An aspartate just past the end of a strand stands out in a site otherwise rich in nonpolar side chains. It belongs to the target, a VapC family toxin of a type II toxin-antitoxin system from an unclassified Anabaena.

Target sequence: MKSEIIIDTSPLVAFIDKSDNFHEWTVEKWKNSRPPLFTCEAVIAESGFLLQNVHGGESAILSLLEAEVIKIPFNLSEEVTVIKQLMQQYQFPCL

Starting 68-residue minibinder: MEEKVSREELAEILEAQAEERKRSRIAFVSRLAEAIKLAFYLKMLKKGNFVLLLYDPKTKEMKEVVLK

The predicted pose of the binder on its target:
């Protein structure tokens, strides 16, 4: 049975970077999923940063969005109240 | 008074701003990004038909997770 997928940063990077130790795992999950995949802008920005030294990595992220292989169904303005509450409840340690 | 800029001039101003702010935006930007991710994941996982793919640094494994 195919699942609808939300993708976090590490698996998105692993999908794009064929040298990643988890590349094959991620491709298998992607292949068995119900398209499209879903994510948010924070994941896109973090993934772009991590892929900046992978040839074609930044472009690949944007191509996936352009082709609607990945979609962003998140609206920051609509979610600000929840985001404020989460930032008050959690410290989210920085790098 | 308004100042008229070309698209190229506006891009150059924004590039200069980014360079100046490079050092000063780490903590809040990181916290906001993690809060955005958590808000998004909770919203989607509550629907019951989604699975989240992520890396768990405590176990060092890729996982499929759902909200209980």
């Amino acid at each position: 049975m195919k699942s609808e997928i939300i993708i976090d940063t590490s698996p998105l990077v692993a999908f794009i970077d064929k040298s990643d130790n988890f590349h094959e795992w991620t491709v298998e999950k992607w292949k068995n999923s119900r398209p499209p995949l879903f994510t948010c802008e924070a994941v896109i920005a973090e993934s772009g940063f991590l892929l900046q030294n992978v040839h074609g990595g930044e472009s690949a992220i944007l191509s996936l969005l352009e082709a609607e292989v990945i979609k962003i169904p998140f609206n920051l303005s609509e979610e600000v109240t929840v985001i404020k509450q989460l930032m008050q409840q959690y410290q989210f340690p920085c790098l | 008074m308004e100042e008229k800029v070309s698209r190229e001039e506006l891009a150059e101003i924004l590039e200069a701003q980014a360079e100046e702010r490079k050092r000063s935006r780490i903590a809040f930007v990181s916290r906001l990004a993690e809060a955005i991710k958590l808000a998004f994941y909770l919203k989607m996982l509550k629907k019951g038909n989604f699975v989240l793919l992520l890396y768990d640094p405590k176990t060092k494994e890729m996982k499929e997770v759902v909200l209980k």

All structures and outcomes here were computed, and none was tested in the laboratory. Each step made swaps in the binder and was compared with the template, the best design up to that point.

Step 1 combined Ala39Lys and Leu53Lys. Ala39 had touched target Phe74, and Leu53 had rested on target Ile5, Pro11 and Trp25. From what the model said, the pair likely diminished binding. Lys39 formed a salt bridge with target Glu79, but Lys53 left Pro11 and Trp25, and that lost nonpolar packing may have outweighed the gain.

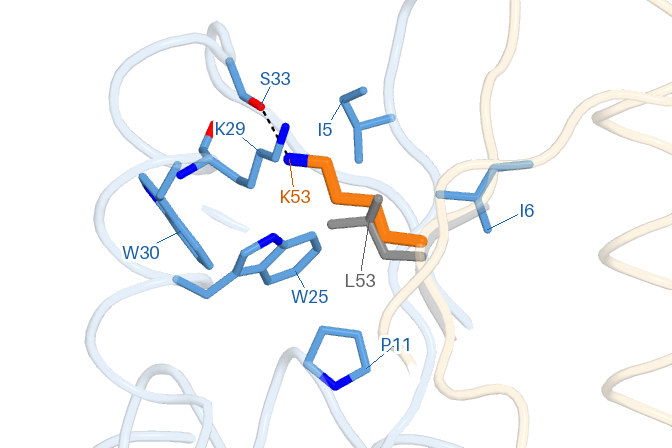
Leu53Lys near target Ile5, Pro11 and Trp25, with the old side chain gray, the new one orange and target residues blue. Each close-up shows one of several predicted models, with close polar atoms joined by dashes; the text goes by what most predictions agree on, which may be fewer bonds.

Step 2 made Asn49Gly and Tyr55Phe. Asn49 had hydrogen-bonded to target Glu4, and Tyr55 had lain against target Ser10 and Phe22. With this variant, binding was expected to stay level. Gly49 bonded to Glu4 through its backbone and Phe55 kept both partners, so the hydroxyl seemed dispensable.

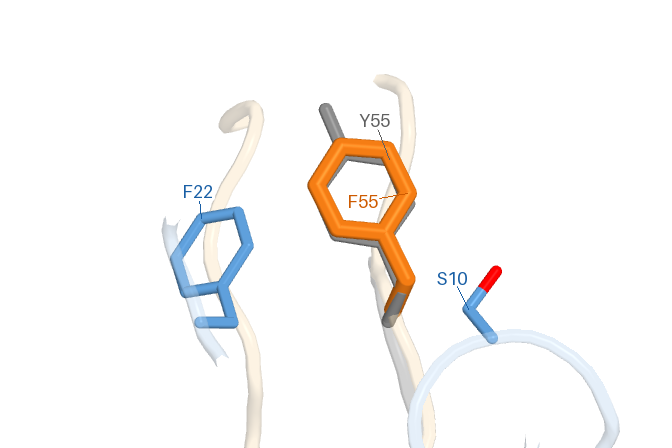
Tyr55Phe beside target Ser10 and Phe22.

Step 3 brought Phe40Ile, Leu45Met and Leu52Phe. All three old residues had touched target Ile6, and Phe40 also met target Phe38, Thr39, Cys40, Pro73 and Phe74. Predicted binding deteriorated. Ile40 no longer reached Phe38 or Thr39 and Met45 made no steady contact, though Phe52 added target Asp8. A less completely filled pocket was a plausible cause.

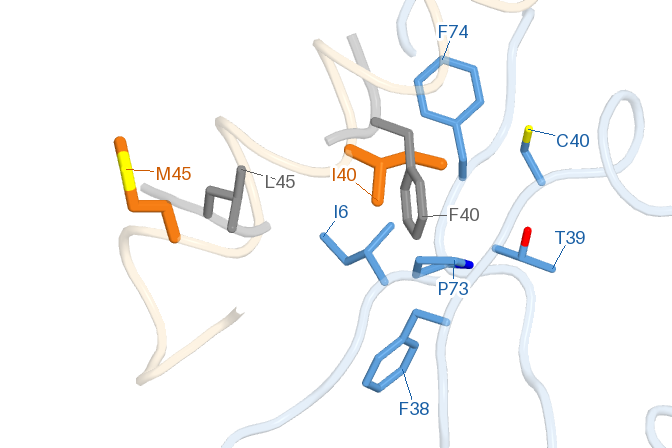
Phe40Ile and Leu45Met with target Ile6, Phe38, Pro73 and Phe74.

Step 4 tried Ala35Glu, Lys43Ala and Leu45Asn. Ala35 had sat against target Met87 and Phe92, Lys43 had paired with target Glu79, and Leu45 had touched target Ile6. The model indicated much weaker binding and could not place the binder reliably. Polar groups at two nonpolar contacts and the removal of a salt bridge could each have contributed.

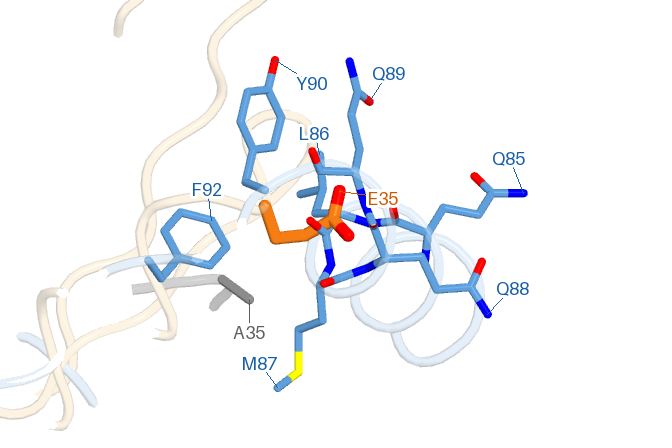
Ala35Glu, laid onto the earlier design's pose, near target Met87 and Phe92.

Step 5 joined Lys37Arg, Lys43Thr and Val51Lys. Lys37 had formed salt bridges with target Asp8 and Glu46, and Lys43 with target Glu79, while Val51 had touched target Ser3 and Ile5. Binding was expected to match the template's. Arg37 kept only the Asp8 bridge, Thr43 grazed Glu79, and Lys51 hydrogen-bonded to Ser3. The two lost bridges apparently mattered little, or were compensated.

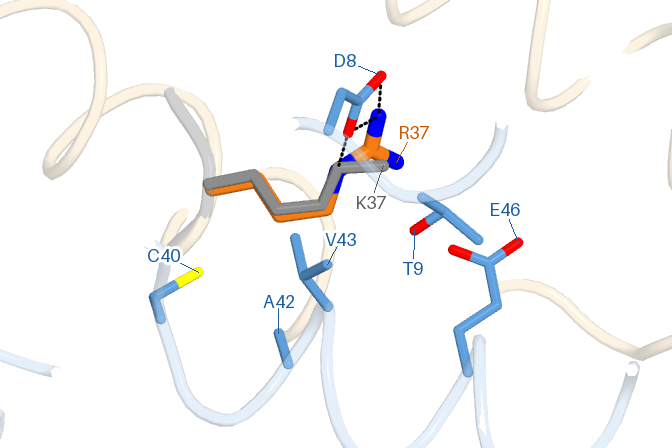
Lys37Arg among target Asp8, Ala42, Val43 and Glu46.

Step 6 applied Ser24Gly, Val51Lys and Leu54Val. Ser24 had had no steady partner, Val51 had paired with the target's strand, and Leu54 had touched target Asp8. Predicted binding held steady. Gly24 stayed clear of the target and Val54 still met Asp8. Lys51 kept the backbone bonds to target Glu4 and Ile6, which probably counted for more than its side chain.

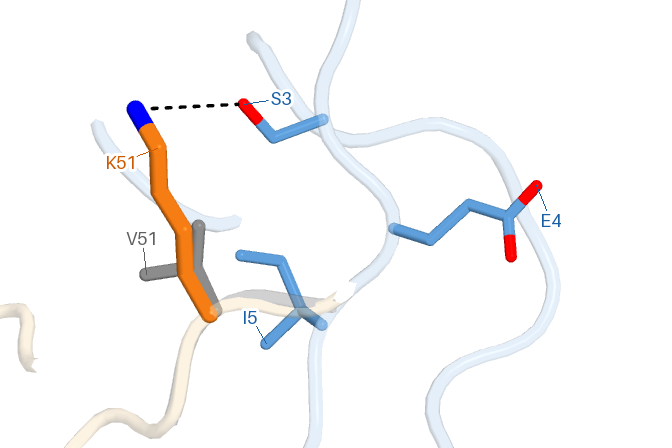
Val51Lys alongside target Ser3, Glu4 and Ile5.

Step 7 was Val29Ser, at a loop residue with no lasting target contact. According to the model, it likely enhanced binding, and it became part of the template. Ser29 touched target Cys94, and the binder's first helix reached target Tyr90 through Ala11 and Glu15, although binder Lys37 lost its bridge to target Asp8. A smaller, polar residue may have let the loop and helix settle differently.

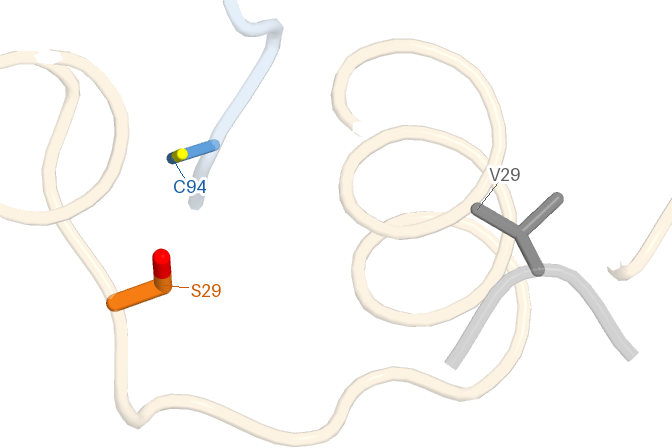
Val29Ser near target Cys94, with the old binder laid onto the new pose.

Step 8 made Arg21Ile, where the arginine had formed a salt bridge with target Glu46. Binding was expected to remain level. Ile21 only brushed Glu46, but binder Lys37 regained its bridge to target Asp8, perhaps offsetting the loss.

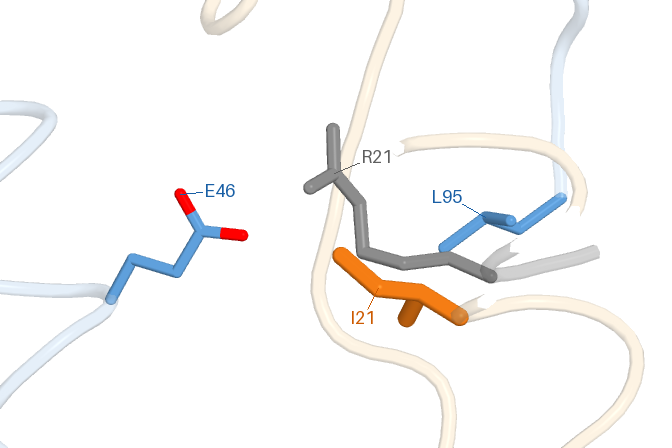
Arg21Ile with target Glu46 and Leu95.

Step 9 paired Lys22Met with Ala27Pro. Lys22 had rested on target Leu95, which Ala27 had just grazed. Predicted binding improved, and both swaps were carried forward. Met22 spread over target Pro93, Cys94 and Leu95, and Pro27 met target Phe49. Added nonpolar packing or a stiffer loop could explain the gain, and neither swap was tested alone.

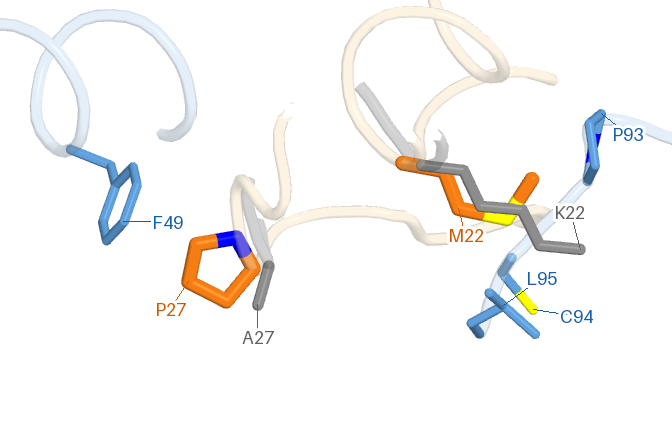
Lys22Met and Ala27Pro with target Phe49, Pro93, Cys94 and Leu95.

Step 10 introduced Glu3Ile, Arg7Glu and Phe28Tyr. Glu3 had made no steady contact, Arg7 had skimmed target Leu86 and Tyr90, and Phe28 had lain on target Glu46 and Phe49. By the model's account, binding likely strengthened, and all three entered the template. Ile3 stayed off the target, Tyr28 moved to target Cys94, and Glu7 hydrogen-bonded to Tyr90, which binder Glu8 now touched too. A firmer hold on that tyrosine was one possible reason.

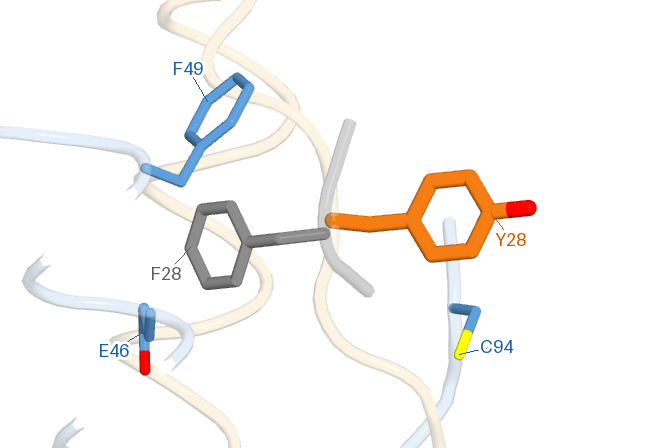
Phe28Tyr with target Glu46, Phe49 and Cys94.

Step 11 was Met22Glu, at a residue then resting on target Leu95. Binding was expected to decrease. Glu22 still touched Leu95, so no lost contact explained the drop, but a carboxylate presumably suited that nonpolar neighbor less than methionine did.

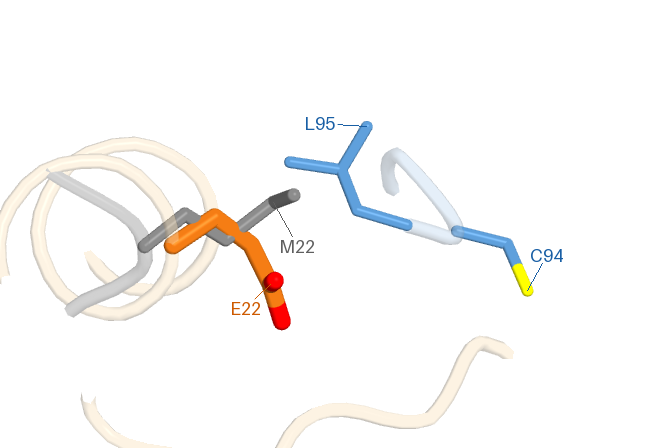
Met22Glu beside target Cys94 and Leu95.

Step 12 combined Ile26Tyr and Tyr28Val. Ile26 had grazed target Leu50, and Tyr28 had covered target Cys94. Predicted binding fell below the template's. Both new residues touched target Phe49, which may have been a poor trade for the Cys94 contact.

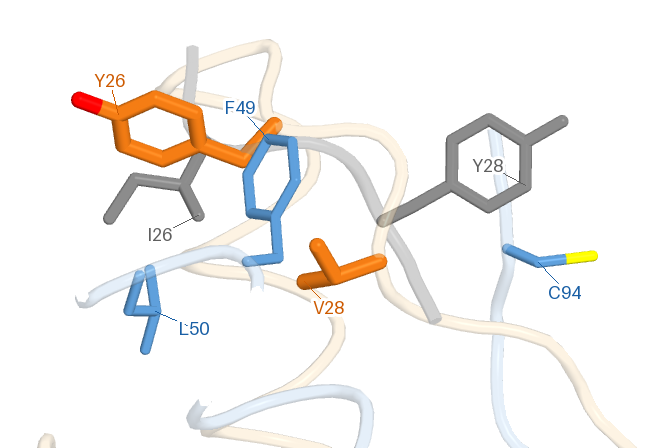
Ile26Tyr and Tyr28Val with target Phe49, Leu50 and Cys94.

Step 13 tried Pro27Arg, Ala33Val and Leu45Phe. Pro27 had sat on target Phe49, Ala33 had brushed target Ala42, and Leu45 had touched target Ile6. The model pointed to greatly diminished binding. Arg27 left Phe49 and only skimmed target Leu95, while Val33 stayed marginal and Phe45 kept Ile6. Losing the proline's packing and rigidity was a likely contributor, though added bulk elsewhere could share the blame.

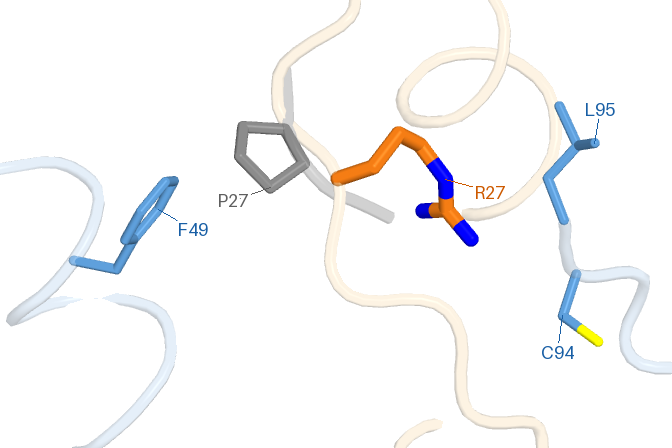
Pro27Arg with target Phe49, Cys94 and Leu95.

Step 14 made Ile26Val, Glu34Lys and Ala39Leu. Ile26 had grazed target Leu50, Glu34 had touched target Phe92 close to the like-charged target Glu46, and Ala39 had lightly met target Phe74, Val82, Ile83 and Leu86. This variant was expected to bind less well. Val26 reached target Phe49, Lys34 bonded to the backbone of target Pro93, and Leu39 packed more fully. However, binder Leu38 lost Phe92 and binder Leu42 lost Leu86, hinting that extra bulk had displaced the helix.

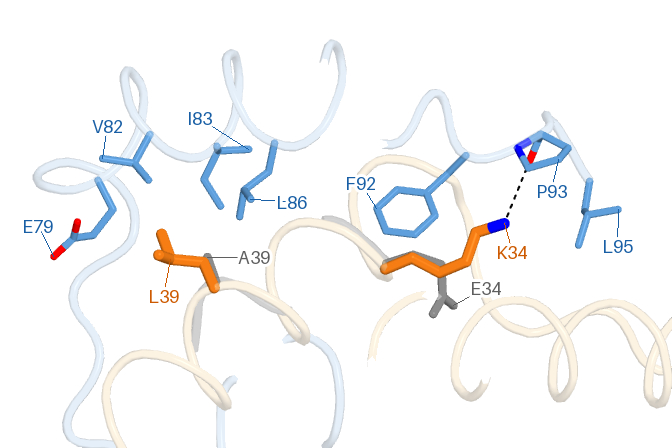
Ala39Leu and Glu34Lys with target Val82, Ile83, Leu86, Phe92 and Pro93.

Step 15 paired Met22Ser with Leu53Phe. Met22 had touched target Leu95, and Leu53 had lain on target Ile5, Pro11, Trp25 and Lys29. Predicted binding worsened. Ser22 hardly reached Leu95, whereas Phe53 kept every partner. The shorter residue at 22 was the more visible loss, but the ring may also have fitted poorly.

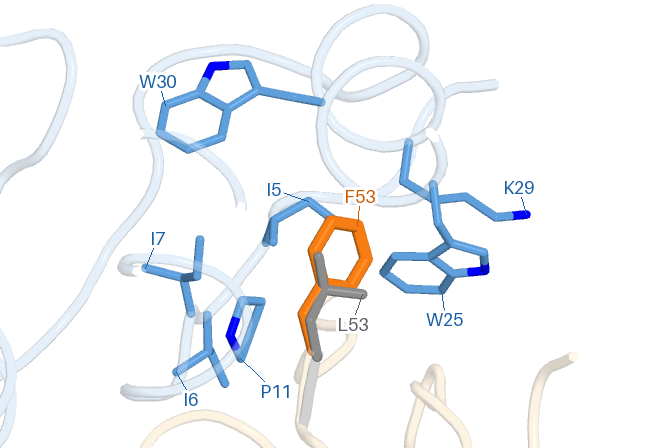
Leu53Phe among target Ile5, Pro11, Trp25 and Lys29.

Step 16 brought Glu8Ile, Glu15Lys and Ser30Met. Glu8 had touched target Tyr90, Glu15 had touched target Pro93, and Ser30 had had no steady partner. From what the model said, binding likely weakened sharply. Ile8 only grazed Tyr90, Lys15 shifted to target Phe92, and Met30 brushed Pro93 and target Cys94. Binder Arg31 lost its backbone bonds to target Met87 and Tyr90, suggesting that the grip on this loop had loosened.

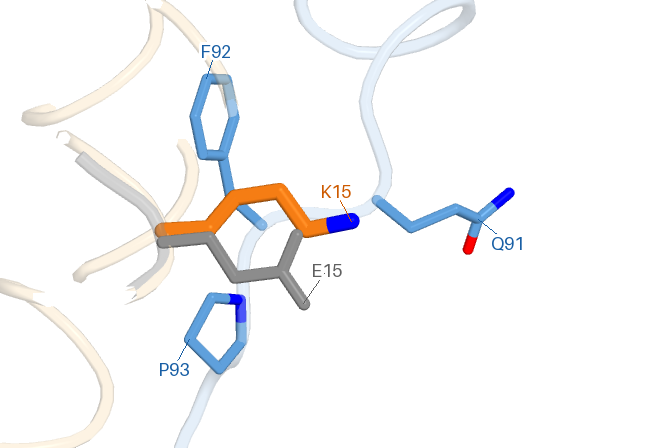
Glu15Lys near target Gln91, Phe92 and Pro93.

Step 17 was Glu64Gln. Glu64 had lain on target Trp25 and formed a salt bridge with target Lys29. Binding was expected to stay level. Gln64 touched both without the bridge, so the charge seemed unimportant.

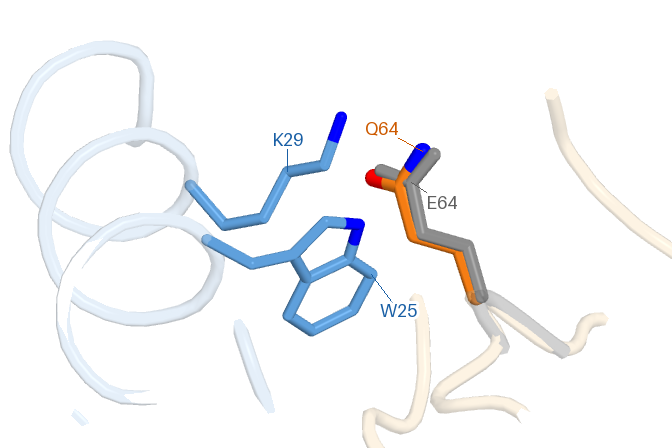
Glu64Gln beside target Trp25 and Lys29.

The best design was the template from step 10, carrying Glu3Ile, Arg7Glu, Lys22Met, Ala27Pro, Phe28Tyr and Val29Ser. Its interface was modelled with confidence, and its predicted binding was far better than the starting design's.

Best design: MEIKVSEEELAEILEAQAEERMRSRIPYSSRLAEAIKLAFYLKMLKKGNFVLLLYDPKTKEMKEVVLK

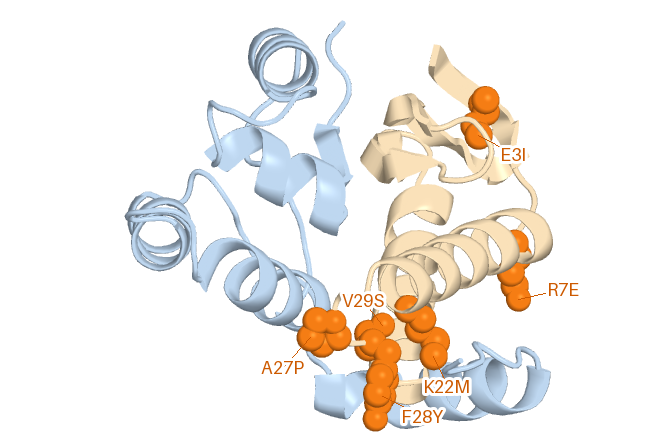
The whole final complex, with the target pale blue, the binder pale orange and side chains that differ from the start as orange spheres.

The predictions favored keeping the binder's core: Phe40 in the pocket lined by target Ile6, Phe38 and Phe74, Leu45 on target Ile6, small alanines at 35 and 39, and a strand paired with the target's, with Leu53 against target Pro11 and Trp25. The gains came with a wider hold on the target's loop from Tyr90 to Leu95. There the favored binder residues were Glu7 and Glu8 on Tyr90, Arg31 bonded to the backbone, nonpolar Met22 on Leu95 and Tyr28 on Cys94, helped by a small, polar Ser29 and by Pro27 on target Phe49.

Salt bridges from binder positions 21, 43 and 64 appeared expendable. The predictions argued against glutamate at 22 and, less certainly because the swaps came in groups, against charged or polar residues at 27, 35, 45 and 53, a smaller side chain at 40, or a larger one at 39.